# Fitting a nanobody to a COQ10 START domain protein

How does a binder cover a greasy surface that has a charge at its edge? The site on this target, a coenzyme Q-binding COQ10 START domain-containing protein from the Terrabacteria group, combines aromatic and aliphatic side chains from helices, strands and loops with a positively charged arginine. Hydrophobic groups need close-fitting partners, while a charge is costly to bury without compensation.

Target sequence: MDRPSRPLPLPNSSISSGEAMHSENVVEMRGDLERIVALAADVERWPEILPHYRWVTLLEGGGDRKVVEMAARRDRIPVRWRAIQEIDRSGATPIITYRHIKGWTKGMVVDWTFDPQPDRILVRIRHDFSPPWPVVGGFVADRIIGPQFVENIAGRTLATIKGIVERERTNGSGDPPATPPAAAATEPSS

Starting nanobody: QVQLQESGGGLVQAGGSLRLSCAASGSIRILLSMGWYRQAPGKQRELVAHSYDSGETDYADSVKGRFTISRDNAKNTVYLQMNSLKPEDTAVYYCNAIVIDYDLDPAPYWGQGTQVTVSS

Computed backbone of the complex, before any changes:
């Protein structure tokens, strides 16, 4: 006697499943390169500074190679993924790469690049994703993943980091005002 | 753990109308999209219409102006109103849903299909 049938798996369709999503966000930031890179790389602090991030958990590693689980929201829609973050410091500026290994967008690759200009830094996030599901994968990538990650989550992340670094610059966060200091008042011995 | 149940298929004369329904049940936290695909004998499954949680819709060129997709989010149900049917619309129509369940991994689900036959 046959068991009750389950939904059949979809036929594999190389035509529909061959479409890949490629996207790029670019934002100009007036701020210190090292500070911008630190904000972009220190994902464990993202829930403190990025309102659309719910939590981030370090699973393995640290420094320039971490495995993290990350949770965010688009409006009320929760999203969660696990990624390997690697920072390549061998070039003129760092490249931060995320490879998604579990969750919503398993298989996605995300690159952050930083391009110093005379009076600003161009910060780019590139997303590359090949959907794993036959027939519907391209629609999921174009109509769900793109708006969820490119327009909502990643765009808001860049905009918020820009706000932070530009506010820090105008507040003089590293340098006190030019008002003459009390002479020896604060020589730190340590 | 999500089930899709189609209904409303059948035999209809060319020029006629049918309304398909697909109800989703089970462990559904969020319905990201629901839609209809069809497969004629010897052909690959193809998009008919898709409705997204944003309210946006997609239609295949061959059905634009004749078919209308709609959703009832309170019932987790999608409908396909098919007007001005042609013999080339004859196919098995499959409901599709992209669902986030309570484990938060989105996945596609498919119904078992409902036959639509349009006689000339």
């Amino acid at each position: 006697m046959d068991r009750p049938s389950r939904p059949l798996p979809l036929p594999n369709s190389s035509i529909s499943s061959g479409e890949a999503m490629h996207s790029e966000n670019v934002v100009e930031m007036r701020g210190d390169l090292e500070r911008i890179v630190a904000l972009a790389a220190d994902v464990e602090r993202w829930p403190e500074i990025l309102p659309h991030y719910r939590w981030v958990t370090l699973l393995e590693g640290g420094g320039d190679r971490k495995v993290v689980e990350m949770a965010a929201r688009r409006d009320r829609i929760p999203v969660r993924w696990r990624a390997i973050q690697e920072i390549d410091r061998s070039g003129a500026t760092p490249i931060i790469t995320y490879r998604h290994i579990k969750g919503w967008t398993k298989g996605m690759v995300v690159d952050w690049t930083f391009d110093p200009q005379p009076d600003r830094i161009l910060v780019r996030i590139r997303h590359d994703f090949s959907p794993p599901w036959p027939v519907v994968g391209g629609f999921v990538a174009d109509r769900i993943i793109g708006p969820q990650f490119v327009e909502n989550i990643a765009g808001r992340t860049l905009a918020t980091i820009k706000g932070i670094v530009e506010r820090e610059r105008t507040n003089g966060s590293g340098d006190p005002p030019a008002t003459p200091p009390a002479a020896a008042a604060t020589e730190p011995s340590s | 753990q999500v089930q899709l149940q189609e209904s409303g298929g059948g035999l209809v004369q060319a020029g006629g109308s049918l309304r398909l329904s697909c109800a989703a049940s089970g462990s559904i936290r969020i319905l990201l999209s629901m839609g209809w695909y069809r497969q004629a004998p010897g052909k690959q499954r193809e998009l008919v219409a898709h409705s997204y949680d944003s309210g946006e819709t997609d239609y295949a060129d061959s059905v634009k102006g004749r078919f209308t997709i709609s959703r009832d989010n309170a019932k987790n149900t999608v409908y396909l109103q098919m007007n001005s049917l042609k013999p080339e619309d004859t196919a098995v129509y499959y409901c599709n849903a992209i669902v986030i369940d309570y484990d938060l991994d989105p996945a596609p689900y498919w119904g078992q299909g409902t036959q639509v036959t349009v006689s000339s």

All structures and effects on binding here are inferred by computation, not observed in experiments. Residues are numbered sequentially along each chain, without an antibody numbering scheme. Every swap is in the binder, and each design is compared with the reference, the best design so far, which is initially the starting nanobody.

## Around the target's arginine and hydrophobic patch

What happens on changing aspartate 58 to tryptophan in CDR2? The swap is predicted to be severely damaging. In the reference, Asp58 lies against the target's Arg143 and forms a salt bridge with it. Tryptophan is bulky and uncharged, and the variant has no reliable pose, suggesting that this spot needs a small acid.

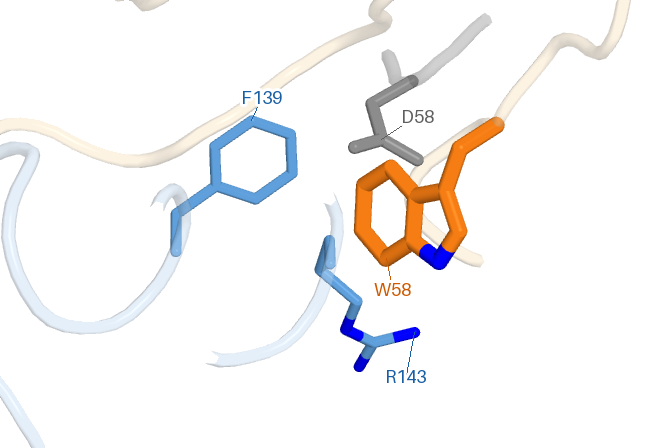
Aspartate 58 to tryptophan near the target's Phe139 and Arg143, with the old side chain gray, the new one orange and target residues blue. The close-ups each come from a single predicted structure, whose polar contacts are dashed; only those that persist from model to model count as bonds in the text.

How does a design fare with isoleucine 30 to methionine, isoleucine 98 to threonine and aspartate 103 to leucine? It is far inferior by the score. The binder's Ile30 rests on the target's Ile77, and its Ile98 on Val140 and Ile144, while Asp103 has no lasting partner. Threonine may be too small and polar for that greasy helix, but no pose is dependable and the swaps cannot be separated.

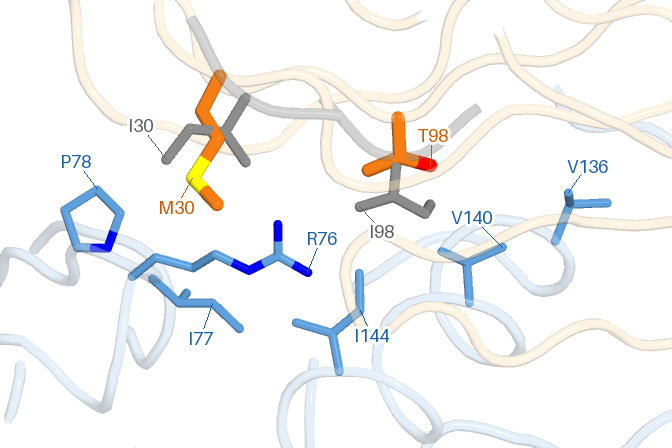
Isoleucine 30 to methionine and isoleucine 98 to threonine, with target residues including Ile77, Val140 and Ile144.

What about leucine 32 to valine, isoleucine 100 to proline and leucine 104 to tyrosine? Computed binding goes down. All the original residues make hydrophobic contacts: Leu32 with the target's Ile77, Trp104 and Ile144, Ile100 with its Trp104, and Leu104 with its Pro78. Valine shortens the reach, proline constrains the backbone and tyrosine adds bulk. Any could contribute, and the variant's placement is uncertain.

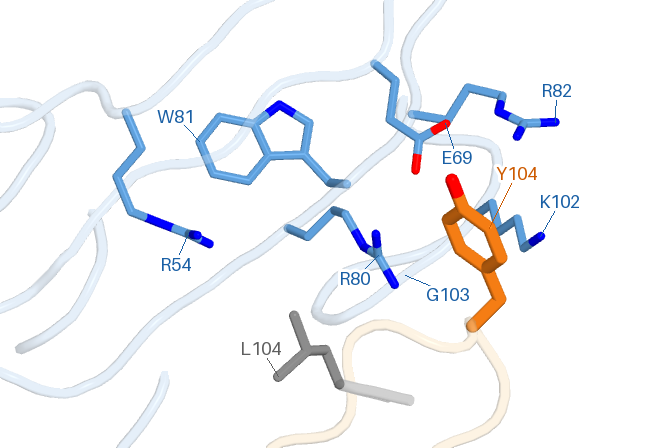
Leucine 104 to tyrosine, overlaid on the earlier pose, near target residues including Arg80, Trp81 and Lys102.

## The rim of the interface

What follows from changing aspartate 53 to glutamate in CDR2? The design is inferior by the score. The binder's Asp53 only grazes the target's Ile77, and glutamate keeps the charge while adding a carbon. No trustworthy pose emerges, and so light a contact does not explain the loss.

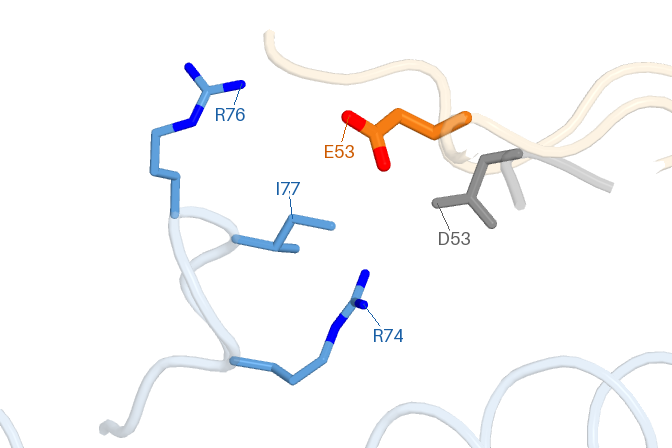
Aspartate 53 to glutamate beside the target's Arg74, Arg76 and Ile77.

And alanine 107 to methionine in CDR3? This is predicted to be damaging. The binder's Ala107 just brushes the target's Trp133. Methionine often sits well against aromatic rings, but here the model cannot place the binder with confidence, perhaps because the position has little room.

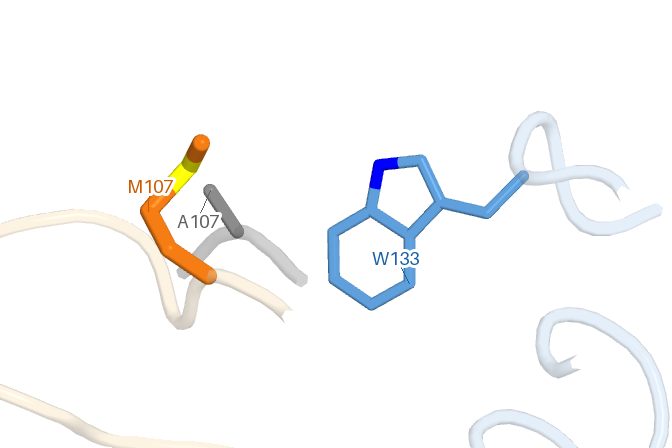
Alanine 107 to methionine next to the target's Trp133.

## Across the binding loops

What is the effect of leucine 32 to methionine, aspartate 58 to lysine and alanine 107 to valine together? Computed binding goes down sharply. Lysine puts a positive charge where the binder paired with the target's Arg143, so repulsion is plausible. The other swaps alter residues facing the hydrophobic patch, however, and without a credible pose the blame cannot be assigned.

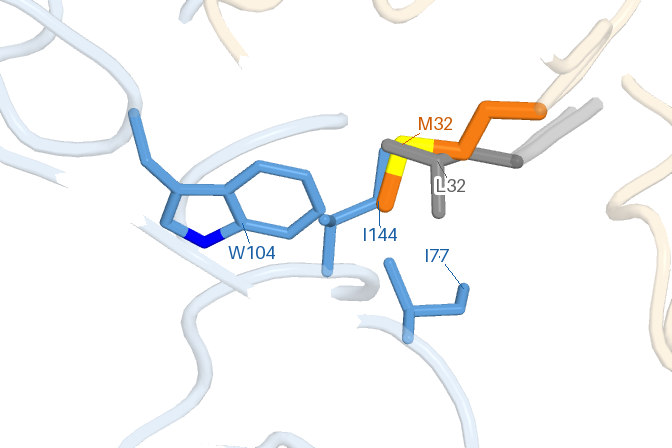
Leucine 32 to methionine among the target's Ile77, Trp104 and Ile144.

Where do tyrosine 52 to phenylalanine, asparagine 96 to tyrosine and proline 108 to arginine leave the design? It ends up far inferior by the score, with no settled pose. In the reference, Tyr52 leans on the target's Arg143, Asn96 skims its Val136 and Pro108 lies against its Trp133. A lost hydroxyl, an added ring or a charge beside the greasy surface could each be responsible.

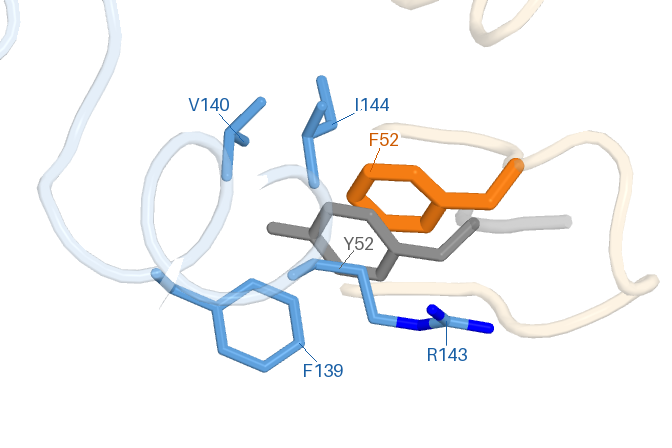
Tyrosine 52 to phenylalanine, with the target's Phe139, Val140, Arg143 and Ile144.

How does aspartate 103 to glutamate in CDR3 turn out? The swap is predicted to be damaging. The binder's Asp103 makes no persistent contact with the target, and the variant's pose is unreliable, so contacts offer no explanation.

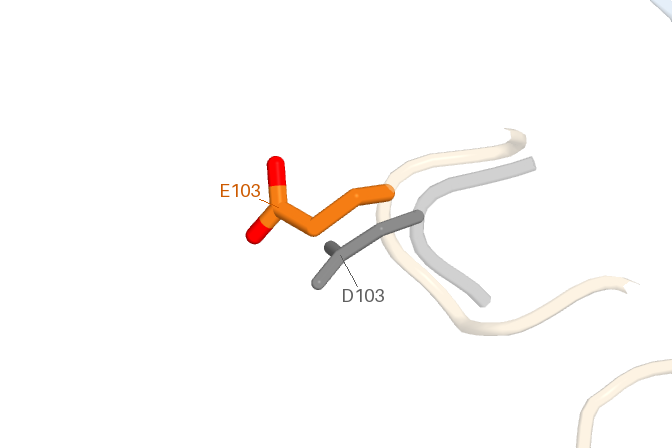
Aspartate 103 to glutamate, with no target residue close enough to draw.

What results from isoleucine 30 to valine, tyrosine 52 to glycine and aspartate 58 to lysine? Computed binding goes down steeply. The design trims the binder's contact residue for the target's Ile77, removes the ring beside its Arg143 and reverses the charge facing that arginine. No convincing pose remains. Disrupting these partners of Arg143 is a plausible cause, though no swap is isolated.

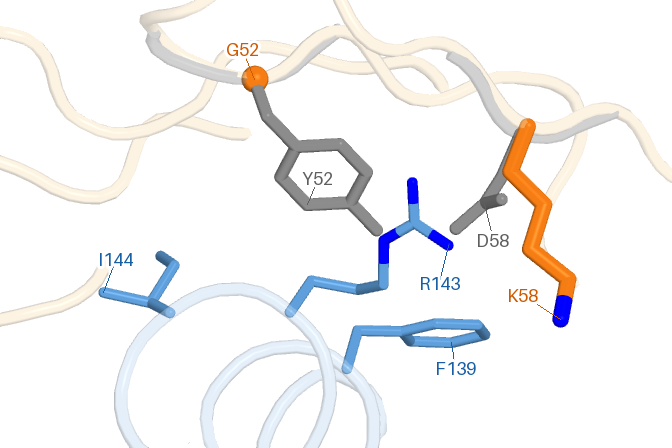
Aspartate 58 to lysine and tyrosine 52 to glycine, overlaid on the earlier pose, near the target's Phe139, Arg143 and Ile144.

What does leucine 32 to methionine in CDR1 do alone? The design is inferior by the score and lacks a dependable pose. The binder's Leu32 spans the target's Ile77, Trp104 and Ile144. Methionine is also hydrophobic, so leucine's branched shape may be what suits this junction. The starting nanobody remains the reference.

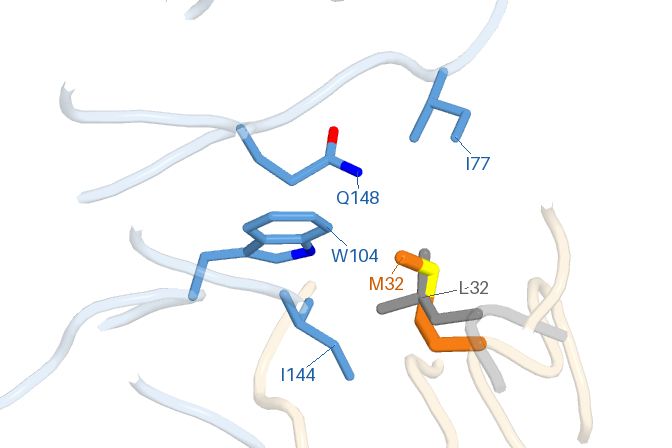
Leucine 32 to methionine, with the target's Ile77, Trp104, Ile144 and Gln148.

## The target's tryptophans and the neighboring helix

What comes of proline 106 to tyrosine in CDR3? It is predicted to be tolerated, leaving the design about level. Like proline, the binder's Tyr106 contacts the target's Trp104 and Trp133, and it adds a hydrogen bond to the backbone of that Trp104. The pose shifts, however, and the binder's Ile98 loses the target's Val140. Gain and loss may cancel, and the swap is not kept.

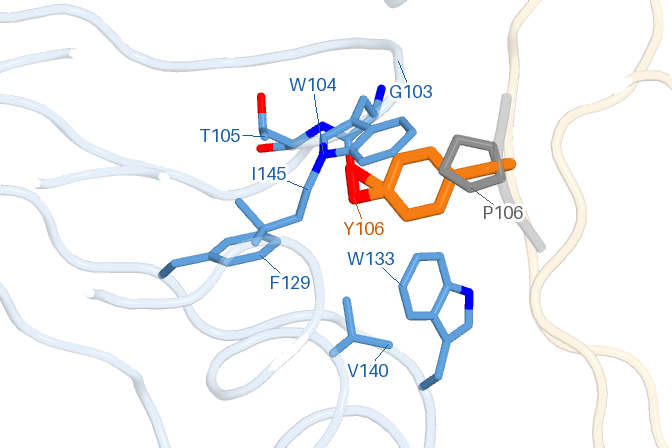
Proline 106 to tyrosine amid target residues including Trp104, Trp133 and Val140.

What happens with glutamate 56 to isoleucine in CDR2? Computed binding goes up greatly. The binder's Glu56 forms a salt bridge with the target's Arg143, whereas Ile56 packs against it. Arginine has a hydrocarbon stem as well as a charged tip, and the binder's Asp58 still pairs with the tip, so nonpolar cover may be worth more than another acid. This design becomes the reference.

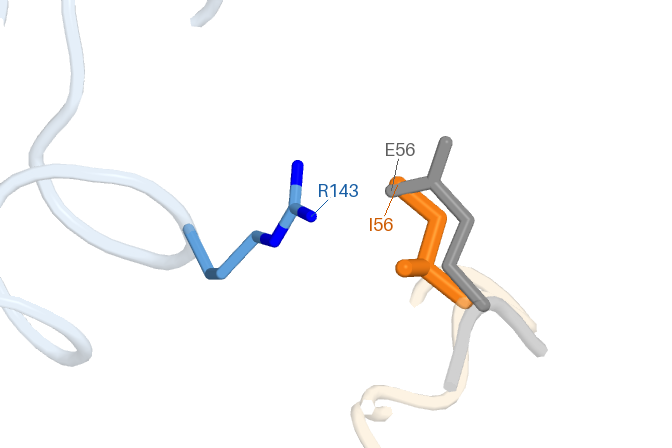
Glutamate 56 to isoleucine beside the target's Arg143.

With Ile56 in place, how does proline 106 to tyrosine fare? Now it is predicted to be severely damaging. In this reference, Pro106 touches the target's Gly103 and Trp104. Tyrosine adds Trp133, Val140 and the backbone hydrogen bond to the target's Trp104. As the pose shifts, the binder's Asp103 gains a backbone hydrogen bond with the target's Arg80, and the target's Pro78 trades the binder's Ile30 for its Leu104. These contacts do not explain so large a drop, but the same swap evidently behaves differently in different backgrounds.

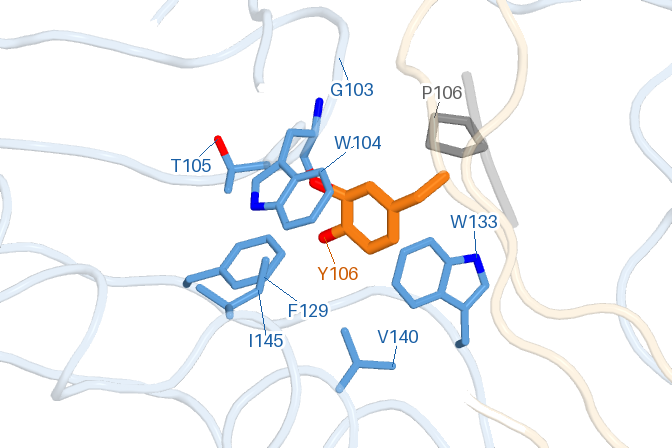
Proline 106 to tyrosine, with the old binder overlaid on the new pose, near the target's Gly103, Trp104, Trp133 and Val140.

What about serine 33 to glycine, aspartate 105 to asparagine and proline 106 to methionine? The design is superior by the score and becomes the reference. The binder's Gly33 gives up serine's faint contact with the target's Ile144. Its Asn105 loses aspartate's salt bridges to the target's Lys102 and Lys106 and only grazes the target's Trp104. Its Met106 reaches the target's Trp104, Trp133, Ile144, Ile145 and Phe149. The binder's Leu104 also moves from the target's Arg80 to Pro78, which Ile30 leaves. A flexible chain filling this hydrophobic pocket could explain the gain, but the swaps share the credit.

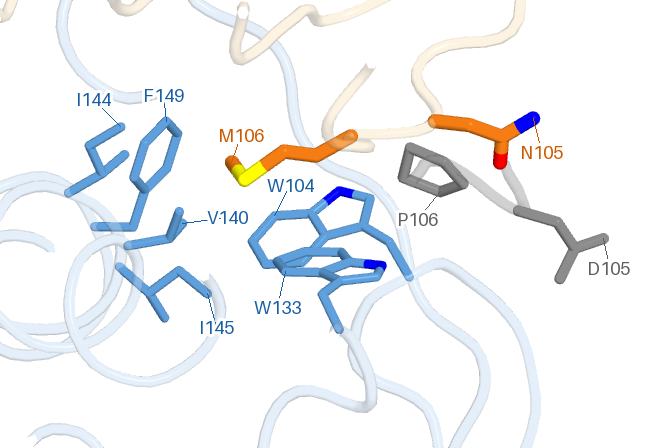
Proline 106 to methionine and aspartate 105 to asparagine, with the old binder overlaid on the new pose, near the target's Trp104, Trp133, Ile144, Ile145 and Phe149.

What follows from methionine 106 to valine? Computed binding goes down. Of methionine's partners, the binder's Val106 keeps only the target's Trp104, apparently being too short to reach the rest. Methionine stays, as this comparison favors it over valine in this background.

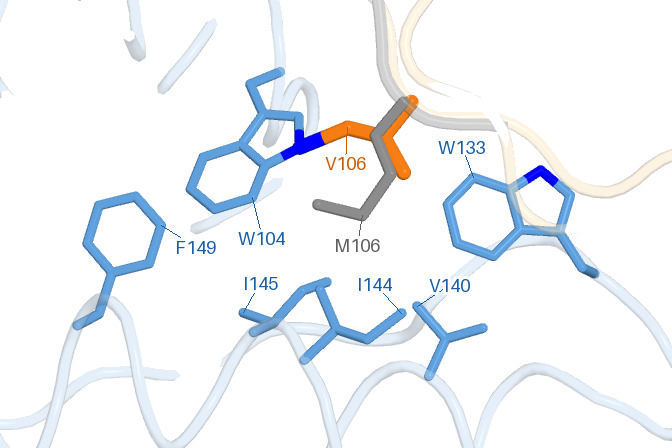
Methionine 106 to valine, with target residues including Trp104, Trp133, Ile145 and Phe149.

## The CDR2 face

How does the reference respond to tyrosine 52 to arginine, serine 54 to alanine and aspartate 58 to asparagine? The result is far inferior by the score. The binder's Arg52 still touches the target's Ile144 and, where tyrosine packed against Arg143, hydrogen-bonds to its backbone, but it sits near the like charge of the target's Arg74. Ala54 loses a slight contact with the target's Gln148, and Asn58 rests on the target's Phe139 without the Arg143 salt bridge. Among other rearrangements, the binder's Ile56 leaves Arg143 and its Tyr37 leaves Phe139. Poorer charge matching is a likely contributor, though no single swap can be blamed.

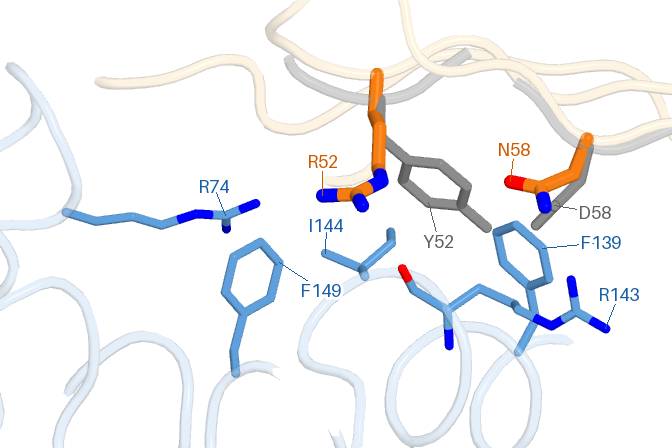
Tyrosine 52 to arginine and aspartate 58 to asparagine, with the old binder overlaid on the new pose, near the target's Arg74, Phe139 and Arg143.

## What the target wants

The best design carries serine 33 to glycine, glutamate 56 to isoleucine, aspartate 105 to asparagine and proline 106 to methionine. It is far superior to the starting nanobody by the score, and its interface is predicted with confidence.

Final nanobody: QVQLQESGGGLVQAGGSLRLSCAASGSIRILLGMGWYRQAPGKQRELVAHSYDSGITDYADSVKGRFTISRDNAKNTVYLQMNSLKPEDTAVYYCNAIVIDYDLNMAPYWGQGTQVTVSS

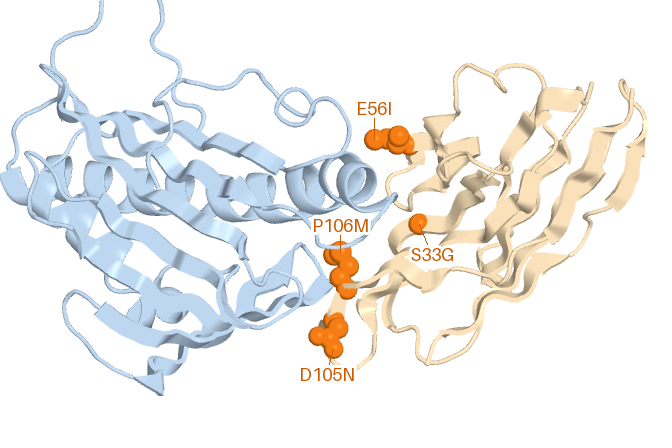
The final complex, with the target pale blue, the binder pale orange and side chains that differ from the start as orange spheres.

The predictions favor surrounding the target's Arg143 with an acid at binder position 58, an aliphatic side chain at 56 and tyrosine at 52. Every design that replaces Asp58 fares much worse, as does every one that replaces Tyr52, although Tyr52 is never changed alone.

They also favor a long, flexible hydrophobic residue at binder position 106, between the target's tryptophans and its helix. The binder's branched Ile30, Leu32, Ile98 and Leu104 cover the target's Ile77, Pro78, Val140 and Ile144. Its Pro108 and framework residues Tyr37, Arg45, Leu47 and Trp110 cover the target's Trp133, Val135, Val136 and Phe139, though the framework positions are untested.

On these predictions, a binder should avoid positive charge at positions 52 and 58, valine or tyrosine at 106 once Ile56 is present, and extra bulk at 107. Even the conservative swaps at 32, 53 and 103 lower computed binding.